Interviewer: The target is an anti-sigma factor antagonist from Bacteroidota.

Target sequence: MSFSTKKYDNYTLIVFSTDKLDAVVSPDLKAELVLINKGGEKNILIDLTSVKYCDSSGLSALLIGNRLCKEASGSFILSCLQASVQKLIVISQLDSVLTITPTLPEAIDLLFMEEIERDLDLGDLDD

Starting minibinder: SSKEFAFLALFGRPSFREDYVWLIEQLKRIIESDDVSPEDKAIVRELYEGAKQEFRDLLELLAQ

Predicted structure:
Amino acid sequence: MSFSTKKYDNYTLIVFSTDKLDAVVSPDLKAELVLINKGGEKNILIDLTSVKYCDSSGLSALLIGNRLCKEASGSFILSCLQASVQKLIVISQLDSVLTITPTLPEAIDLLFMEEIERDLDLGDLDD
Amino acid sequence: SSKEFAFLALFGRPSFREDYVWLIEQLKRIIESDDVSPEDKAIVRELYEGAKQEFRDLLELLAQ
């Protein structure tokens, strides 16, 4: 298994167990993200602790997760990036699109902060 | 694969195709930049070629 999925009350967590997020893994990840979203979950956290390598197929899967959560008015947060993957995202300038925290607890804190802000923005009637 | 078919239904939506096009164009812009080291450009060029190939493959699946 390249990754596992754990559902919590307010988010679904995906944890990788392989060292590569590439064309071998990406189709499975894309399908899982679609199924999570179709099941009604709008908040997805990704723990990338084990991942040492990511290619364009992996990046496109992350962008798909980001799009799914954005369209659902939810959060998509990456955490625990190793230096090699962090560098790849920075040189690709995807750090302006993807939300990243150093650790999973920080990702969880950020998720709850974003949920509070979305609830308050609803009360402020952004629309 | 059957997993790709689940995603392919969403790929028919313009916003998802536009994200792929955006990624490809972003990577190309970085390759063409004078501000990026040759070493980083080599990494980005590999990403760029892979993204183009994936996009072509997905478009072919949609055409079937």

Designer: All structures here, and all verdicts on whether binding rises, falls or holds, are computed rather than measured.

Interviewer: The first step is A9E+Q26N on the binder. A9 has no steady partner, and Q26 hydrogen-bonds to target Q93. What happens?

Designer: The design is predicted to bind better and becomes the reference, the best so far, on which further swaps build. E9 forms a salt bridge with target K38, and the shorter N26 hydrogen-bonds to the backbone of target S92. Either could explain the gain.

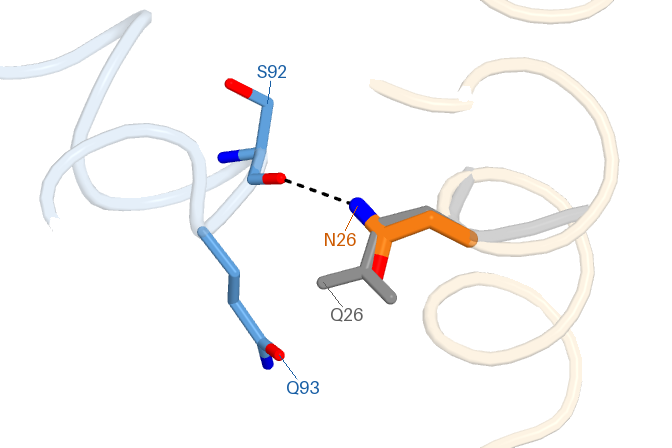
Q26N near target S92 and Q93, with the old side chain gray, the new one orange and target residues blue. Each close-up shows one of several predicted models, with close polar atoms joined by dashes; the text follows the consensus of the predictions, so the two can differ.

Interviewer: E9A+A51L changes that K38 partner and an alanine with a backbone hydrogen bond to target S56.

Designer: Computed binding holds about level, so the reference stays. The salt bridge goes, and L51 only grazes target S56 and S60. The bridge may be dispensable.

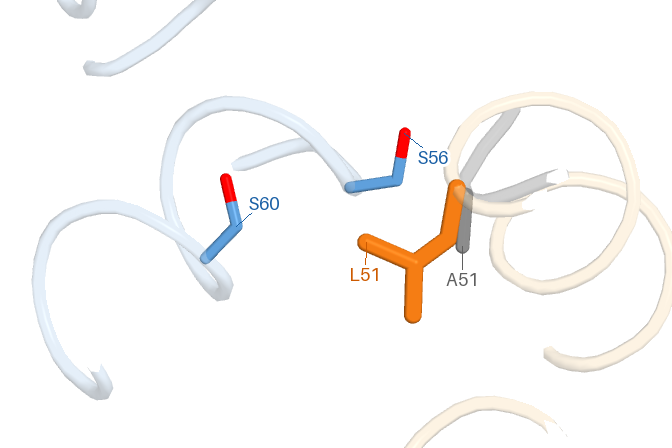
A51L beside target S56 and S60.

Interviewer: What about S15Y+L47V? S15 touches target R67 and hydrogen-bonds to E71, while L47 lies against target D55, S56, L59 and L88.

Designer: The predicted effect is strongly negative. Y15 still meets both partners, but V47 reaches only S56. Valine is probably too short to fill leucine's place, though the tyrosine may also cost something.

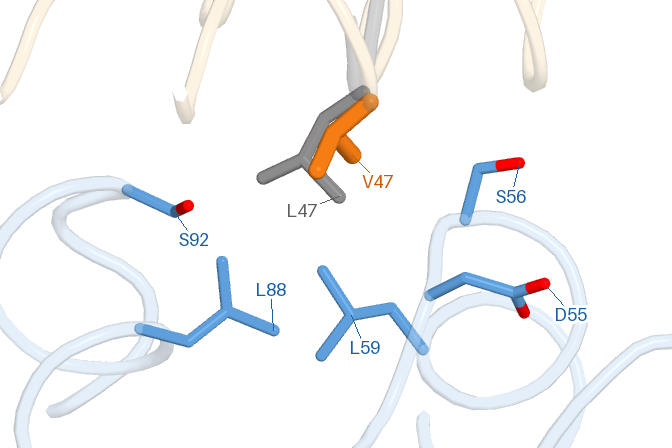
L47V with target D55, S56, L59, L88 and S92.

Interviewer: In L23D+V44W, the leucine rests on target L63 and L94, the valine on target I91.

Designer: Computed binding goes down steeply, and the binder cannot be placed reliably enough to describe contacts. Burying a charge among leucines is usually costly, and tryptophan may be too bulky.

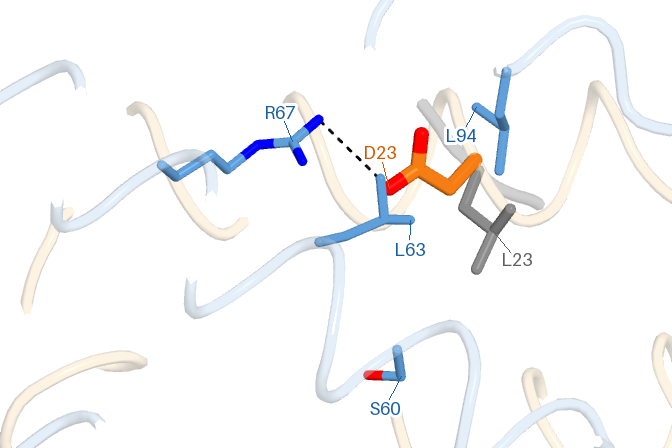
L23D with target S60, L63, R67 and L94.

Interviewer: And K3V+W22L? K3 touches target A31 and pairs with D28's charge, and W22 covers target L94 and V97.

Designer: That is expected to hurt badly. V3 keeps only A31, and L22 has no steady contact. I suspect the large ring is needed to reach that hydrophobic patch, although the swaps aren't separated.

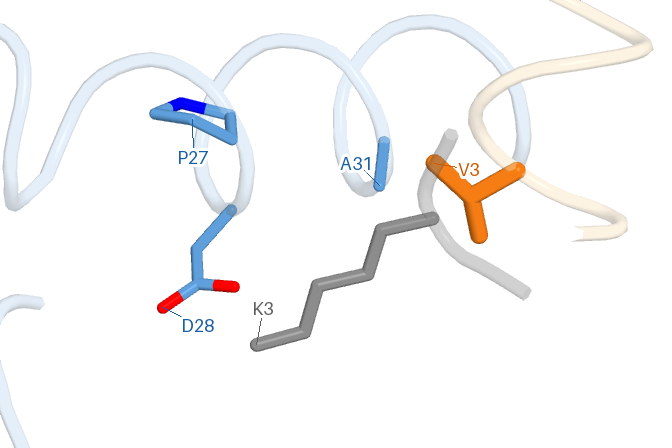
K3V near target P27, D28 and A31.

Interviewer: L10S+V44F alters the residues lying against target L68 and I91, respectively.

Designer: It is predicted to bind far worse. S10 meets target V34 and F44 spreads over target L88, I91 and S92, but binder L23, L27 and I30 lose contacts along the target's 92–94 stretch. The ring may wedge the binder's second helix away, and serine gives up hydrophobic surface.

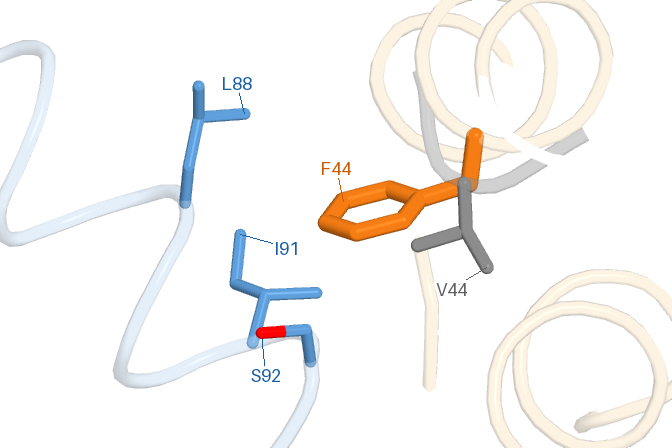
V44F with target L88, I91 and S92.

Interviewer: Next is A6W+A51V. A6 just brushes target V34, and A51 has its backbone bond to target S56.

Designer: Computed binding goes up, making this the reference. W6 lies across target P27, K30 and I64, and V51 touches S56. Binder F5 also settles onto target A31, V34 and L35. The extra buried surface along the first helix is a likely reason.

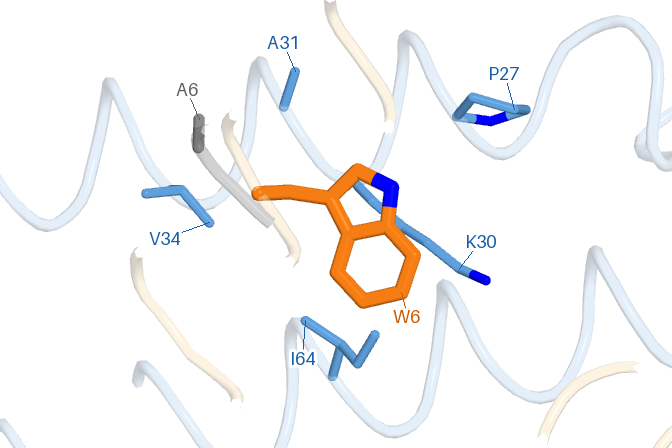
A6W among target P27, K30, A31, V34 and I64.

Interviewer: How does K3F+Y20N fare? K3 now contacts target P27, and Y20 target S60.

Designer: It is predicted to be tolerated, without displacing the reference. F3 skims P27, N20 has no steady partner, and binder E54 loses its hydrogen bond to S60. Neither original side chain seems essential here.

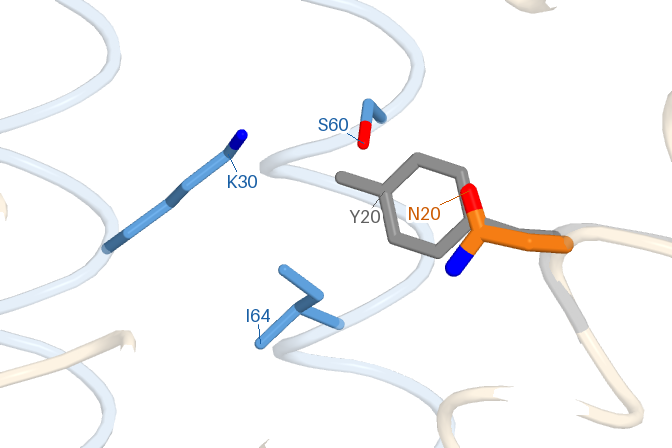
Y20N with target K30, S60 and I64.

Interviewer: L10V+G12A changes a leucine now on target V34 and a loop glycine with no steady contact.

Designer: Predicted binding is about the same. V10 touches target I64 instead, and A12 finds no partner. A smaller hydrophobic residue apparently suffices at position 10.

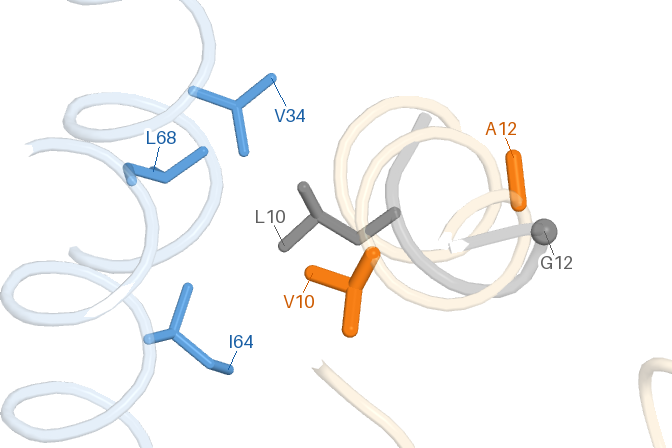
L10V+G12A near target V34, I64 and L68.

Interviewer: Then F5E+L23F, where F5 covers target A31, V34 and L35, and L23 meets target L63 and L94?

Designer: The predicted effect is neutral. E5 loses that patch, while F23 keeps leucine's partners and adds target L59 and S60. A loss and a gain may cancel, or both may be small.

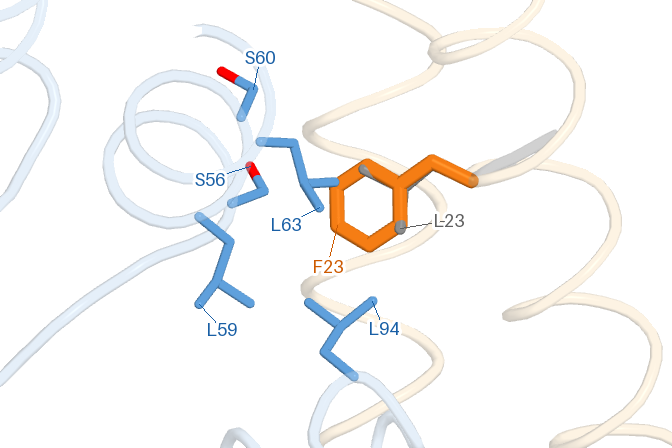
L23F with target S56, L59, S60, L63 and L94.

Interviewer: S15D+V44M revisits the serine by target R67 and E71 and the valine on target I91.

Designer: This pair is predicted to be damaging. D15 puts a negative charge near E71. M44 adds target S92, but binder L27 loses S92 and binder I43 loses I91. Repulsion is possible, and a larger residue at 44 again seems to crowd its neighbours.

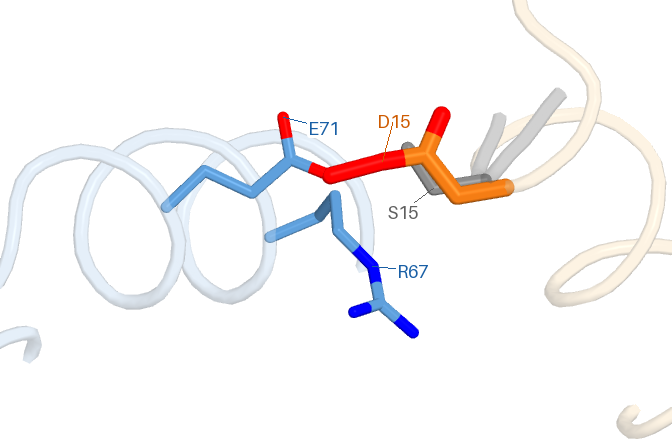
S15D beside target R67 and E71.

Interviewer: What of E9D+E54K? E9 touches target V34 and pairs with K38. E54 forms a salt bridge with target K30 and hydrogen-bonds to S60.

Designer: Computed binding goes down sharply. D9 has no steady contact, binder F5 leaves its patch, and K54 faces the equally positive K30. Since losing the K38 bridge is tolerated elsewhere, the charge reversal is the likelier cause.

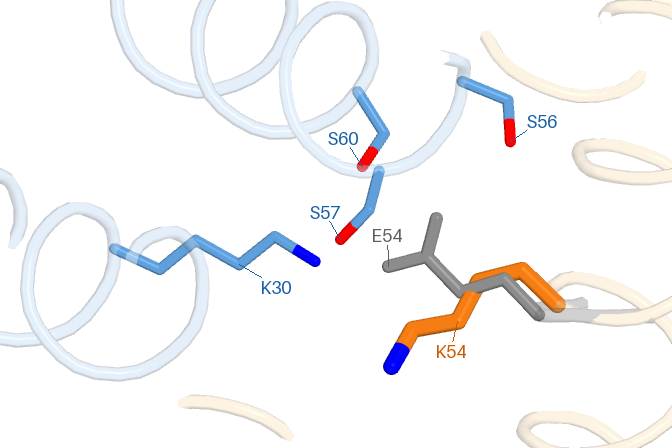
E54K with target K30, S56, S57 and S60.

Interviewer: In L10M+F16D, the leucine starts on target V34 and the phenylalanine on target I64.

Designer: The design is predicted to bind much worse. Yet M10 adds target I64 and L68, and D16 forms a salt bridge with target R67. Those gains don't explain the drop; perhaps a charge cannot replace an aromatic ring beside this hydrophobic surface.

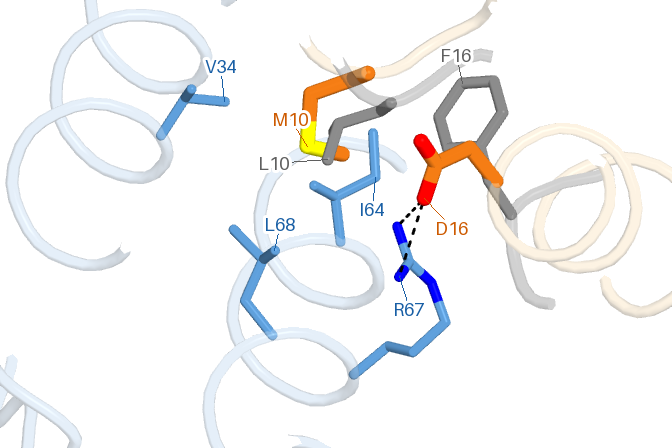
L10M+F16D among target V34, I64, R67 and L68.

Interviewer: L23W+N26T changes the leucine on target L63 and L94 and the asparagine bonded to target S92's backbone.

Designer: Computed binding hardly moves. W23 keeps both leucines, adds target L59 and S60, and takes over the S92 hydrogen bond, while T26 leans on target Q93. Position 23 seems to have room for large rings, without clear benefit.

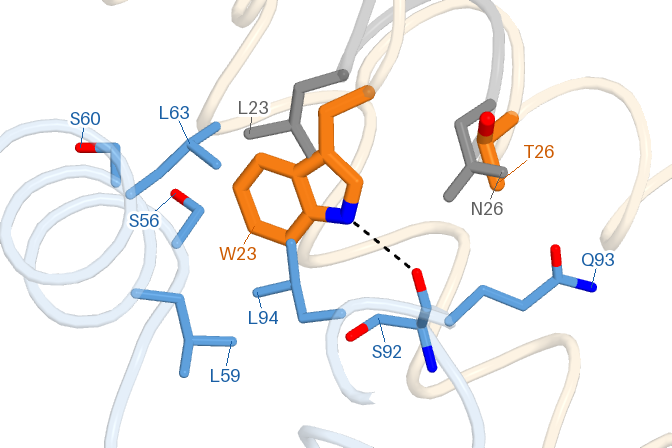
L23W+N26T with target S56, L59, S60, L63, S92, Q93 and L94.

Interviewer: And W6A+R13E? W6 spans target P27, K30 and I64, and R13, in the loop, pairs with target E71.

Designer: The predicted effect is negative. A6 merely grazes target V34, binder F5 loses its patch, and E13 has no partner. This fits tryptophan seating the first helix, though the lost salt bridge may matter too.

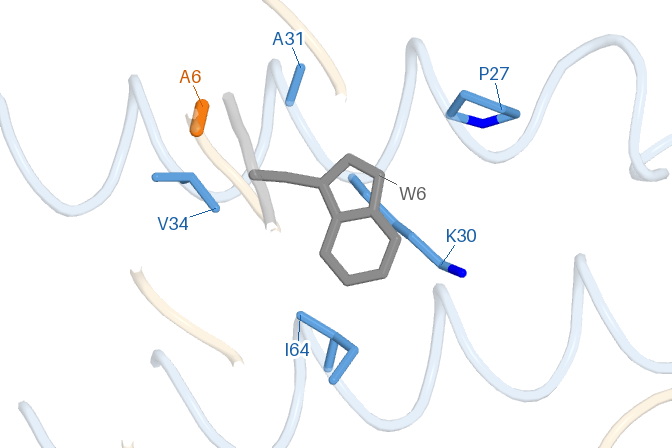
W6A among target P27, K30, A31, V34 and I64.

Interviewer: With R29Q+I30H, the arginine hydrogen-bonds to target Q93 and the isoleucine rests against target S92 and Q93.

Designer: Those swaps are expected to hurt. Q29 loses contact, and H30 hydrogen-bonds to Q93. That bond may be a poor substitute for isoleucine's close fit.

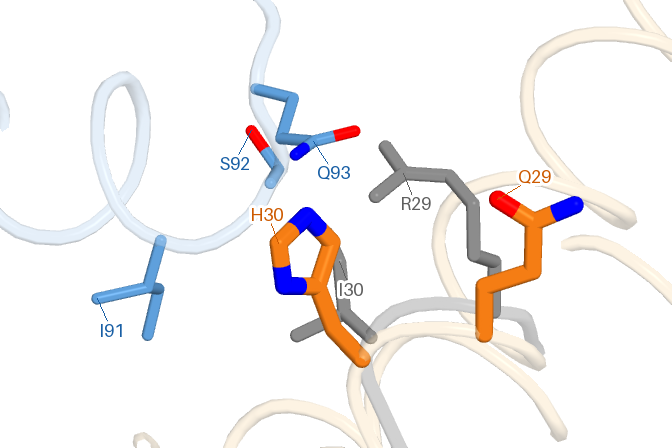
R29Q+I30H near target I91, S92 and Q93.

Interviewer: S15E+D19L changes the serine by target R67 and E71, plus an aspartate salt-bridged to R67.

Designer: The pair is predicted to be advantageous and gives a new reference. L19 lies on target L63 and I64, and binder F16 gains target R67, L68 and E71. E15 touches R67 but sits near E71's like charge, so leucine's hydrophobic contact is the more plausible source of the gain.

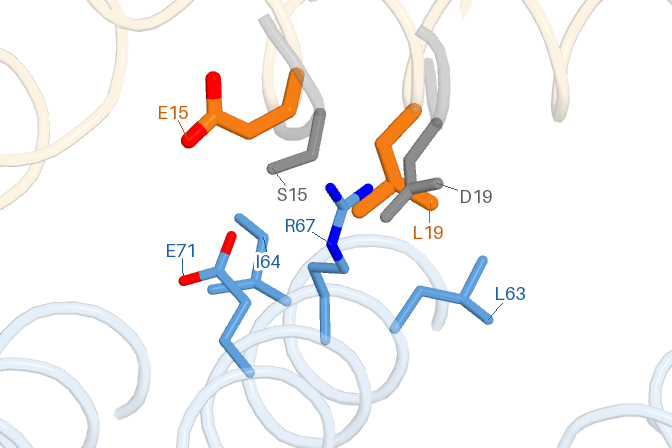
S15E+D19L with target L63, I64, R67 and E71.

Interviewer: What about E9A+E15A? E9 meets target V34 and K38, and E15 meets target R67, close to E71.

Designer: No real change in binding is predicted, and the reference stands. A9 keeps V34, and A15 scarcely reaches R67 or E71. Neither glutamate looks essential, unless their effects offset.

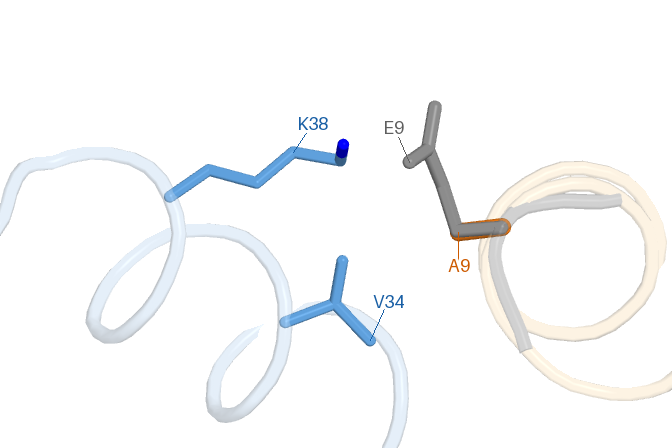
E9A beside target V34 and K38.

Interviewer: F5I+I30S replaces the ring on target A31, V34 and L35 and the isoleucine on target S92 and Q93.

Designer: Computed binding goes down. I5 keeps A31 and L35, while S30 touches Q93 and hydrogen-bonds to the backbone of target I91. Again a polar residue at 30 accompanies a loss, suggesting that nonpolar bulk matters there.

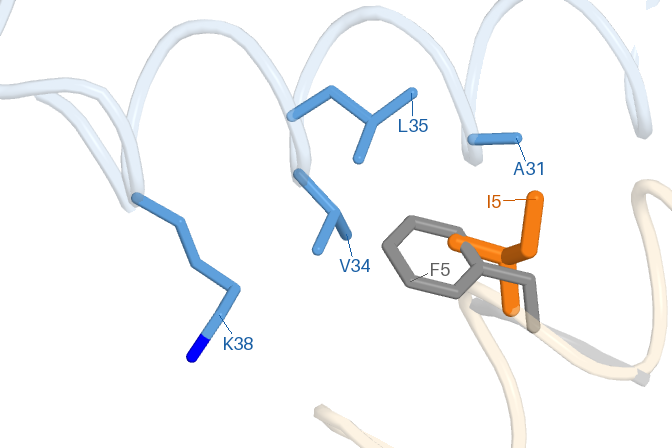
F5I with target A31, V34, L35 and K38.

Interviewer: Which design is best overall?

Designer: The one carrying A6W+A9E+S15E+D19L+Q26N+A51V. It is predicted to bind far better than the start, with a confidently modelled interface.

Final sequence: SSKEFWFLELFGRPEFRELYVWLIENLKRIIESDDVSPEDKAIVRELYEGVKQEFRDLLELLAQ

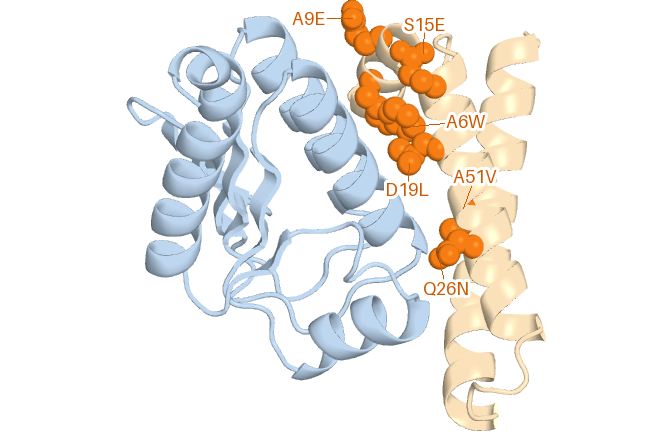
The final complex, with the target pale blue, the binder pale orange and side chains that differ from the start as orange spheres.

Interviewer: So what does this target want from a binder?

Designer: The swaps come in pairs, so single positions are inferences, but the predictions favor broad hydrophobic coverage. That means aromatic binder residues at 6 and 16 around target I64, leucine at 19 on target L63 and I64, and tryptophan at 22 over target L94 and V97. Binder position 23 accepts leucine or an aromatic ring, 30 suits isoleucine, and 47 seems to need leucine's reach.

Among charges, they favor binder E54 opposite target K30, and possibly binder R13 opposite target E71. Binder positions 9 and 15 accept alanine. They disfavor aspartate at 16 or 23, polar residues at 30, bulk beyond valine at 44, lysine at 54, and smaller side chains at 6, 22 or 47.